Interviewer: A methionine sits among leucines on a helix of the response regulator ArlR, with basic side chains nearby. That protein is our target, and the binder is a 64-residue minibinder.

The target sequence is: MQILLVEDDLRLGKMMRLLLMKQNNVVTWLTSGEDAIDYAATNRYDIILLDWMLPDVQGIDILKQLREQHITTPIIMMTAKGELEDKISGFETGADDYIVKPFEFVELNMRINALHRRSVGQVTSILEVGPISVDTIKQRVRIRNNDINLTHKEYTLLVLLMEYEGIVPKDMILDKVWSIDEIVSDNNVETLIKRLRQKLGTDIQPYKIKAVRNMGYTLTHDPS

The starting binder is: HRRRPLTPEERETVEQRIAYLTFLIAYIQQMIAEGGDMAEADRRQNEQDIADLRAIRAEYRAEL

Here is the predicted structure of the unmutated complex.
């Protein structure tokens, strides 16, 4: 799994990172909350482990911002005993689970696996269209086996184009890629398409992203 | 003044972390012992991980 760990205690963070890595996870460990928002917005993670008390911000405020951006990644809040009882009334915060410090790593691992199992269901992990390969669990994009770094919006657009048969309407791109709270226009779609084309380059030939005037975009085989 | 007595809850936390560090060190040591053809880079990383975990465990032990 791809795990984002947000924990400012260097000893606990190092120990947690190594424990999770030895269980065949890829772990990104952050010690500040401001970095967590940027990382979660530009990359896809299977699980976020988020400390409530961070030196720069409170974890609950990060959680609210992520949910406002329509990031649905499962989040486990790591909290103190009193904070859980006083601050949490049902699921009004948008967290998927809570764990109280001090916790046992067996308990943490069980909660991680339970949330991951729910989020993946029975969906297949790999999408392929020509030379383009996407691991949807790891959110890893490859062209001819070379990794490509996409933003979250670029990734979402690529997956939409790969999964949809035919022309993807501009309105569908707006609805799937941007949140309802963002102010966006057709120009935002055109800009995002241009960025995605640039990152895919010519290595996706004979495939290309084709614009269909007054309709939308399609990822199609362009025979020569 | 930097060695204040731990509360019972703080002591329990430190002891649990020491136990987990001890388990994790032993697990990695067993991986090294069983992996006779382990790549040299992987062996060095596991040895570094053990050293790091031992240092962390020593810091926790000093708090007790």
């Amino acid at each position: 799994m791809q795990i984002l760990l947000v924990e400012d205690d260097l000893r606990l963070g190092k120990m947690m990172r190594l424990l999770l890595m030895k269980q065949n996870n890829v772990v990104t460990w952050l010690t500040s909350g401001e970095d967590a928002i940027d990382y979660a917005a530009t990359n896809r993670y299977d699980i976020i482990l988020l400390d409530w008390m961070l030196p720069d911000v409170q974890g609950i405020d990060i959680l609210k911002q992520l949910r406002e951006q329509h990031i649905t990644t499962p989040i486990i809040m790591m909290t103190a005993k009193g904070e859980l009882e006083d601050k949490i009334s049902g699921f009004e915060t948008g967290a998927d689970d809570y764990i109280v410090k001090p916790f046992e790593f067996v308990e943490l691992n069980m909660r991680i696996n339970a949330l991951h199992r729910r989020s993946v269901g029975q969906v297949t992990s790999i999408l392929e269209v020509g030379p383009i390969s996407v691991d949807t669990i790891k959110q890893r994009v490859r062209i001819r086996n070379n990794d490509i770094n996409l933003t979250h919006k670029e990734y979402t657009l690529l997956v939409l184009l790969m999964e949809y048969e035919g022309i993807v309407p501009k309105d569908m791109i707006l609805d799937k890629v941007w949140s309802i709270d963002e102010i966006v226009s057709d120009n935002n779609v055109e800009t995002l398409i241009k960025r995605l084309r640039q990152k895919l380059g010519t290595d996706i030939q004979p495939y290309k992203i084709k614009a269909v005037r007054n309709m939308g975009y399609t990822l199609t085989h362009d025979p020569s | 003044h930097r060695r204040r007595p731990l509360t019972p809850e703080e002591r329990e936390t430190v002891e649990q972390r020491i136990a987990y560090l001890t388990f994790l060190i032993a697990y990695i040591q067993q991986m090294i012992a069983e992996g006779g053809d382990m790549a040299e880079a992987d062996r060095r990383q596991n040895e570094q991980d053990i050293a790091d975990l031992r240092a962390i465990r020593a810091e926790y032990r000093a708090e007790l």

How should we read the comparisons?

Designer: The structures are models, and every effect on binding is a computed estimate, untested by experiment. Each candidate is built from and compared with the reference, the best design so far.

Interviewer: What comes of changing Gln16 to Ile and Phe23 to Asp, in the binder's first helix?

Designer: Predicted affinity rises, and this becomes the reference. The starting binder cannot be placed reliably, whereas now Ile16 rests against the target's loop residue Pro102. Asp23 has no consistent partner. A nonpolar side chain plausibly suits the proline ring, but either edit could be responsible.

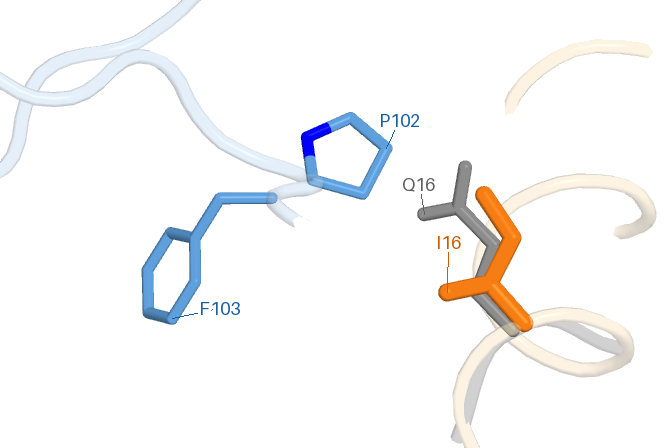
Gln16 to Ile near target Pro102 and Phe103, with the old binder overlaid on the new pose, the old side chain gray, the new orange and target residues blue. Only one of the repeated predictions is pictured each time, with dashes for its possible hydrogen bonds; the text counts only contacts that most of the models share.

Interviewer: And Leu24 to Phe, with Glu63 to Asp in the second helix?

Designer: That candidate is predicted to bind worse. Phe24 keeps target Leu19 and adds target Lys22, and Asp63 preserves a salt bridge to target Arg11. However, binder Tyr20 loses target Met15, and binder Tyr27 loses target Lys22. The larger ring may disturb its neighbours.

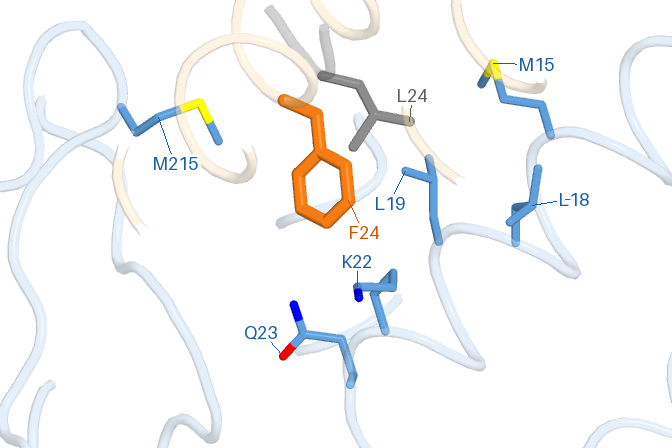
Leu24 to Phe, with target Met15, Leu18, Leu19 and Lys22.

Interviewer: What about Tyr27 to Arg and Glu63 to Arg?

Designer: Computed binding goes down sharply, with no dependable placement. Tyr27 normally lies against target Lys22 and hydrogen-bonds to its backbone, while Glu63 pairs with target Arg11. Both edits put positive charge near positive charge, so repulsion is a likely cause.

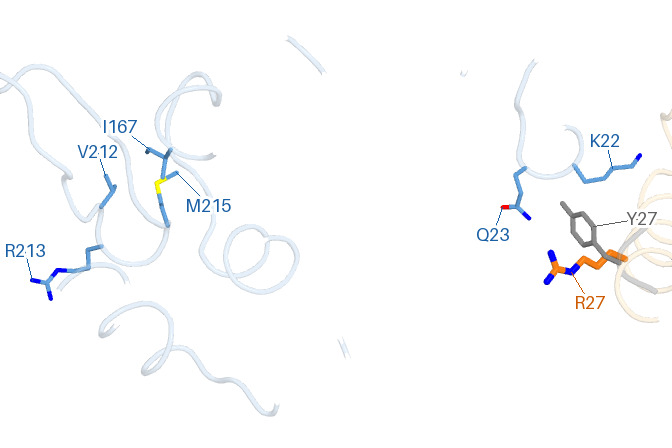
Tyr27 to Arg, with target Lys22 and Gln23.

Interviewer: Glu34 to Gln, together with Tyr60 to Gln?

Designer: Predicted affinity falls steeply, and the binder's position is again uncertain. In the reference, Glu34 has no stable contact, while Tyr60 leans on target Arg11. Aromatic rings pair well with arginine's flat charged group, making the lost ring the likelier explanation.

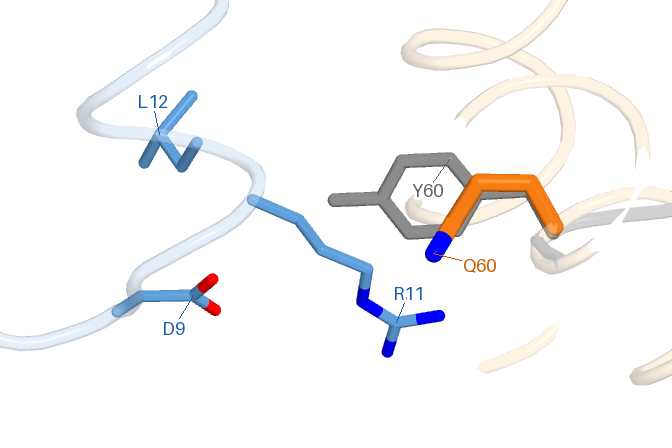
Tyr60 to Gln, overlaid on the earlier pose, with target Asp9, Arg11 and Leu12.

Interviewer: What does Leu24 to Arg do alone?

Designer: It is predicted to impair binding severely. Leucine's contact with target Leu19 gives way to a complex with no reliable arrangement. Presumably this nonpolar spot cannot accommodate a long, charged side chain.

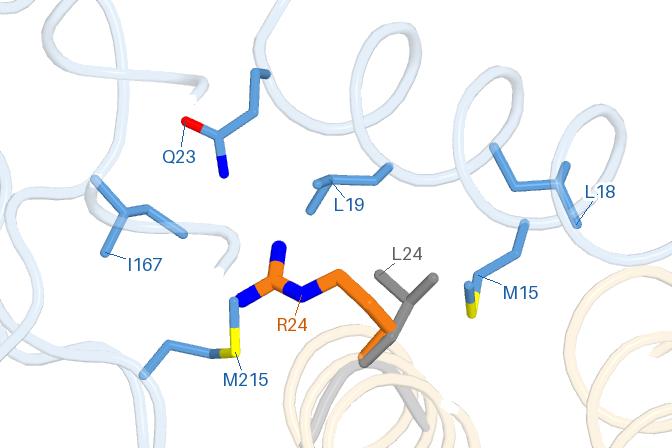
Leu24 to Arg, overlaid on the earlier pose, with target Met15, Leu18 and Leu19.

Interviewer: How about Arg17 to Tyr and Tyr20 to Ser?

Designer: The pair is predicted to bind far better, and both edits carry forward. Tyr17 gives up arginine's salt bridge to target Asp9, keeps target Leu12 and Met15, and adds target Pro102. Ser20 only grazes the target loop, where tyrosine meets target Met15 and Phe105. A ring spanning helix and loop at 17 may explain the gain, though neither edit is isolated.

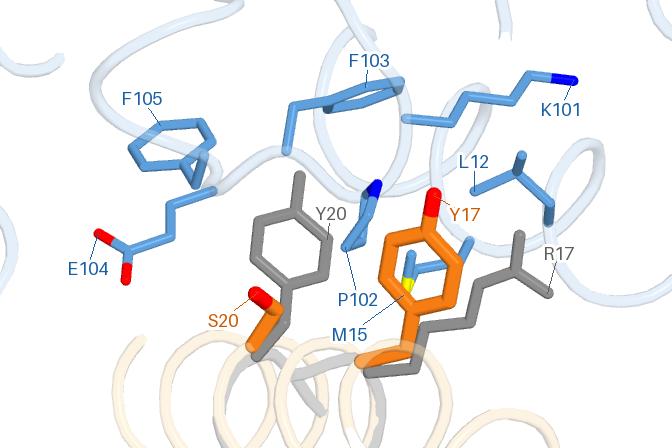
Arg17 to Tyr and Tyr20 to Ser, with target Leu12, Met15, Pro102 and Phe105.

Interviewer: On the second helix, what about Asp52 to Tyr?

Designer: Computed binding goes down. Tyrosine hydrogen-bonds to target Lys14 and reaches target Leu18, but sacrifices aspartate's salt bridge to that lysine. The charge pair seems worth more than the added surface.

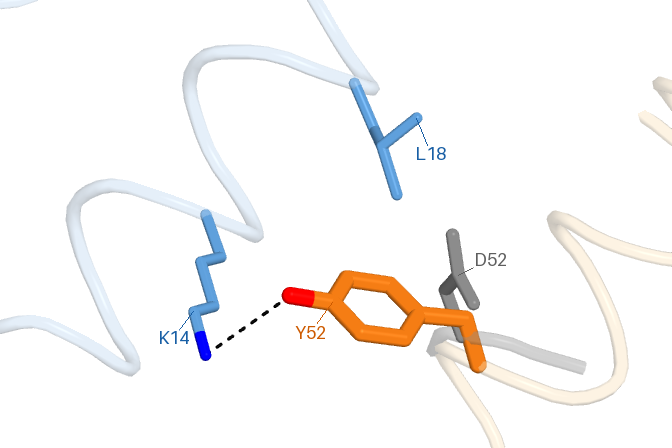
Asp52 to Tyr, with target Lys14 and Leu18.

Interviewer: And Ile16 to Thr?

Designer: Predicted affinity is about level, so isoleucine stays. Threonine also touches target Pro102. Both residues branch near the backbone, and that shared shape may be enough here.

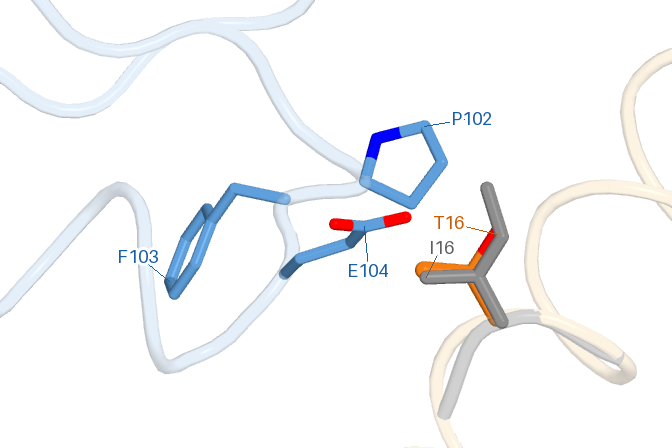
Ile16 to Thr in overlay, with target Pro102, Phe103 and Glu104.

Interviewer: What follows from Ser20 to Phe?

Designer: It is predicted to improve binding and joins the reference. Where serine skims the loop, phenylalanine contacts the target's Met15 and Leu19 as well as its Phe103, Glu104 and Phe105. Binder Leu24 also gains target Phe105. The ring appears to fill a largely hydrophobic gap that serine leaves open.

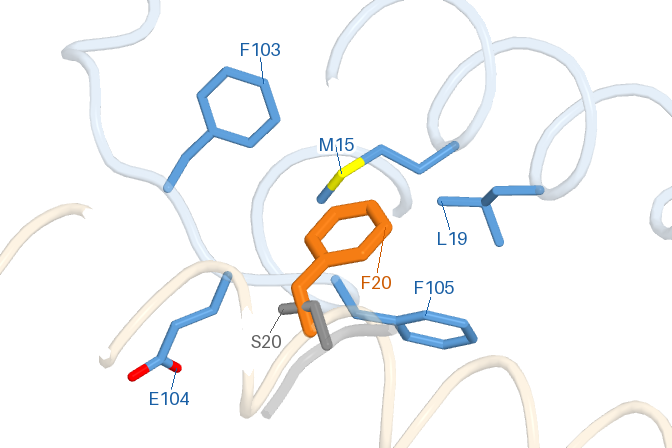
Ser20 to Phe, with target Met15, Leu19, Phe103, Glu104 and Phe105.

Interviewer: Ile16 to Arg, with Glu59 to Leu?

Designer: Predicted affinity falls. Arg16 keeps target Pro102 and adds a salt bridge to target Glu104, while Leu59 touches target Arg11 as glutamate does. Those contacts don't explain the drop, although removing an acid beside arginine might contribute.

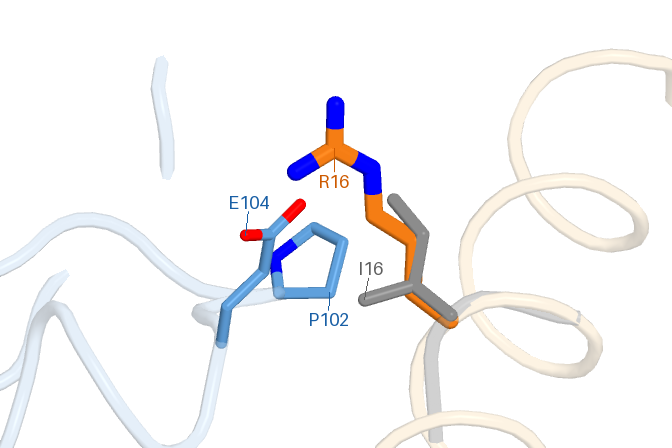
Ile16 to Arg in overlay, with target Pro102 and Glu104.

Interviewer: What happens with Leu24 to Ile and Asp49 to Ile?

Designer: This candidate is predicted to bind much worse. Position 24 loses target Phe105, and position 49 loses target Leu18 and its salt bridge to target Lys22. The binder shifts, and its Phe20 parts from target Met15, Leu19 and Phe105. Either the altered branching or the missing charge could unseat it.

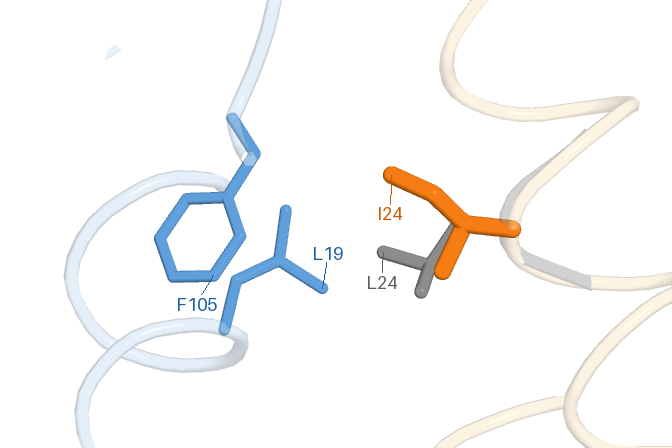
Leu24 to Ile in overlay, with target Leu19 and Phe105.

Interviewer: And Phe20 to Val, Leu53 to Val and Ile56 to Leu?

Designer: Together they are predicted to impair binding. Val20 cannot match the ring's reach to target Phe103 and Phe105. Val53 loses target Met15 and only brushes target Leu18, although Leu56 picks up that methionine. Binder Asp52 also loses its salt bridge. The smaller side chains probably leave the interface underfilled.

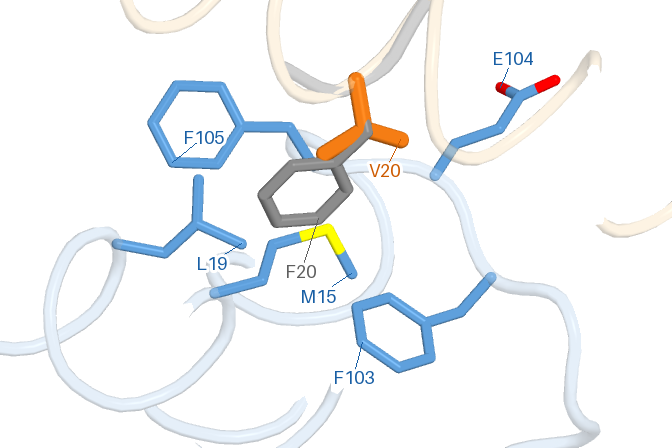
Phe20 to Val in overlay, with target Met15, Leu19, Phe103 and Phe105.

Interviewer: How do Thr13 to Glu, Ile56 to Met and Tyr60 to Leu fare?

Designer: Computed binding goes down. Each position keeps its partners, and Met56 adds target Met15, but binder Leu53 loses that methionine and binder Glu59 loses target Arg11. The second helix may fit less snugly, with no single edit clearly to blame.

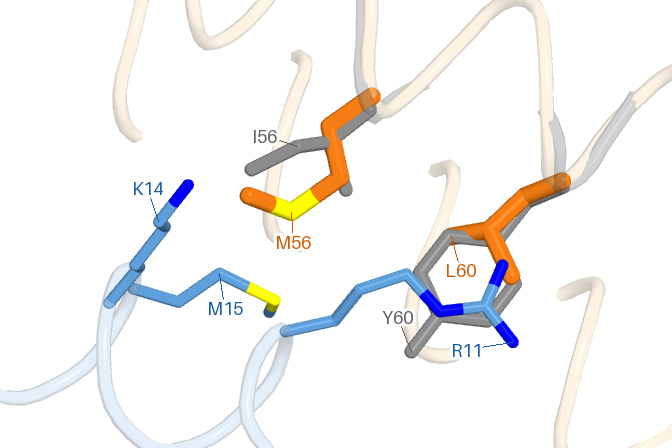
Ile56 to Met and Tyr60 to Leu in overlay, with target Arg11, Lys14 and Met15.

Interviewer: What about Ile16 to Gln with Ile56 to Met?

Designer: The result is predicted to bind worse. Gln16 still meets target Pro102, and Met56 still meets target Arg11 and Lys14. Binder Leu53 and Glu59 lose the same contacts as in the previous candidate, suggesting that the shared methionine disturbs them.

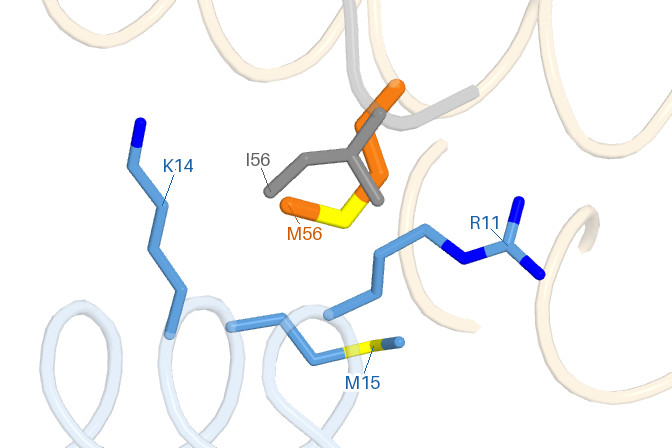
Ile56 to Met, with target Arg11, Lys14 and Met15.

Interviewer: Ile56 to Tyr, and Glu63 to Lys?

Designer: Predicted affinity falls a long way. Tyr56 retains target Arg11 but loses target Lys14, and Lys63 finds no lasting partner in place of glutamate's salt bridge. Charge reversal beside the arginine and extra bulk at 56 could both contribute.

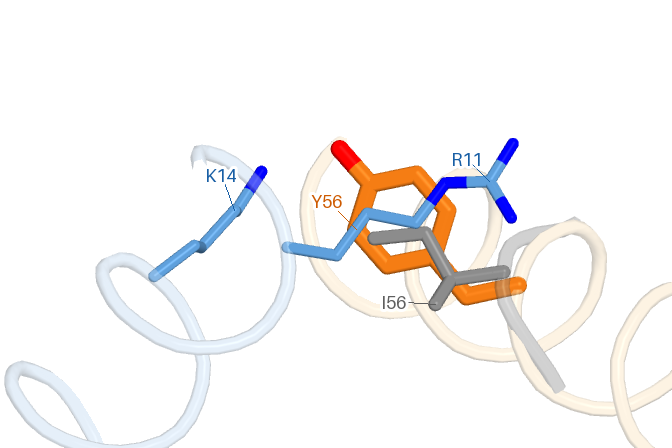
Ile56 to Tyr in overlay, with target Arg11 and Lys14.

Interviewer: Back on the first helix, what does Ile28 to Tyr do?

Designer: It is predicted to impair binding. The side chain leaves target Lys22 for target Leu18, hydrogen-bonding to its backbone. Binder Met31 and Asn46 also lose that lysine, and binder Leu24 loses target Phe105. The new bond apparently fails to repay those losses.

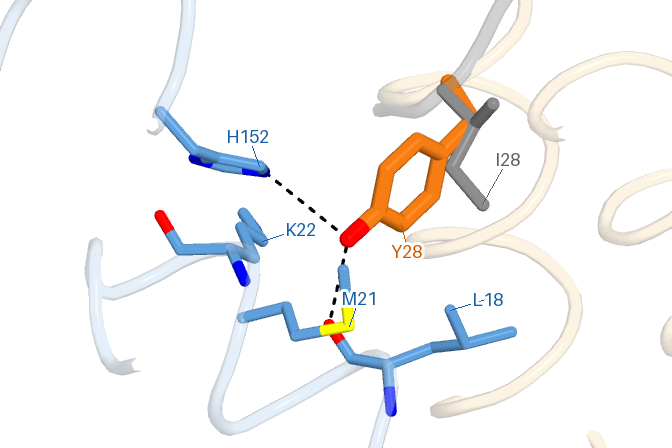
Ile28 to Tyr in overlay, with target Leu18, Met21 and Lys22.

Interviewer: And Met31 to Ile?

Designer: Computed binding is essentially unchanged, so the reference stands. Either side chain lies against target Lys22, suggesting some tolerance for shape here.

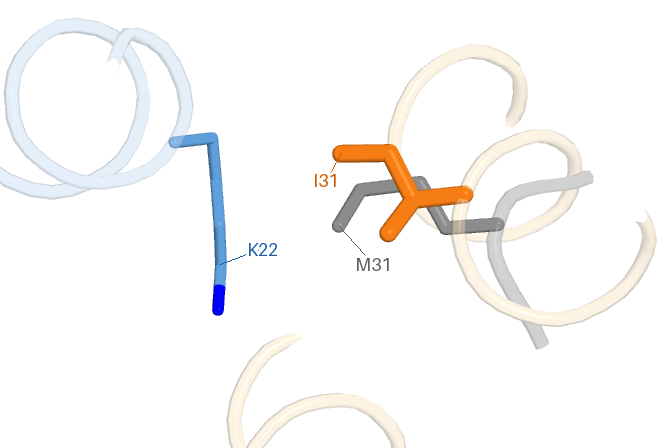
Met31 to Ile, with target Lys22.

Interviewer: What about Ala19 to Lys, Tyr27 to Leu and Met31 to Ile?

Designer: Computed binding goes up, and all three are kept. Lys19 reaches target Glu104, where alanine has no regular contact. Leu27 retains tyrosine's contact with target Phe105, and Ile31 scarcely reaches target Lys22. Since the edit at 31 is neutral alone, the gain probably involves the other two. Lysine near glutamate is chemically sensible, though no salt bridge appears.

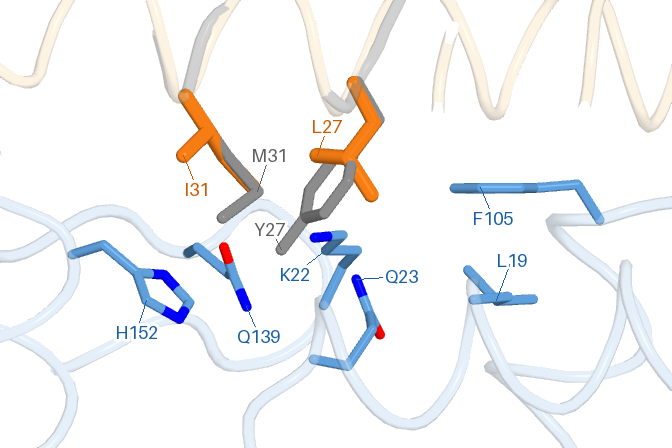
Tyr27 to Leu and Met31 to Ile in overlay, with target Leu19, Lys22, Gln23 and Phe105.

Interviewer: Which design is best overall?

Designer: That candidate, which has a confidently modelled interface and is predicted to bind far better than the start. It carries Ile16, Tyr17, Lys19, Phe20, Asp23, Leu27 and Ile31.

Its sequence is: HRRRPLTPEERETVEIYIKFLTDLIALIQQIIAEGGDMAEADRRQNEQDIADLRAIRAEYRAEL

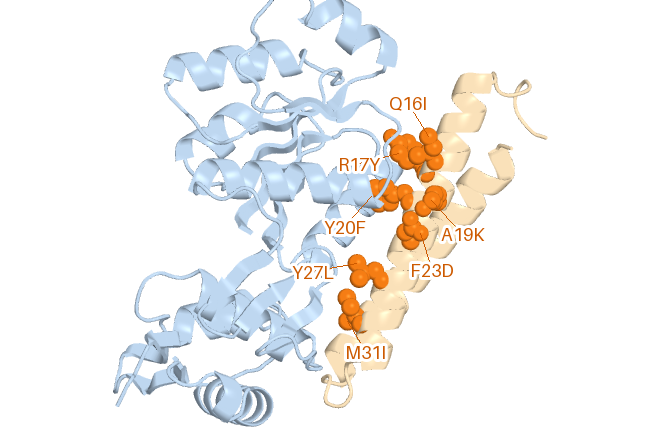
The final complex, with the target pale blue, the binder pale orange and side chains that differ from the start as orange spheres.

Interviewer: So what does this target want from a binder?

Designer: The predictions favor a hydrophobic first helix covering the target's Met15, Leu19 and the stretch from Pro102 to Phe105. On the binder, that means tyrosine at 17, phenylalanine at 20 and leucine at 24, supported by isoleucine or threonine at 16, isoleucine at 28, and the combination of Lys19 and Leu27.

On the second helix, they favor acids facing the target's basic residues: Asp49 for target Lys22, Asp52 for target Lys14, and Glu59 and Glu63 for target Arg11. Binder Leu53, Ile56 and Tyr60 supply packing between them.

They argue against arginine at 24 and tyrosine at 28 or 52. Less certainly, because those edits come in groups, they discourage positive charge at 27 or 63, shrinking both 20 and 53, and replacing Ile56 or Tyr60. An added contact may not repay the loss of an existing salt bridge or a neighbour's fit.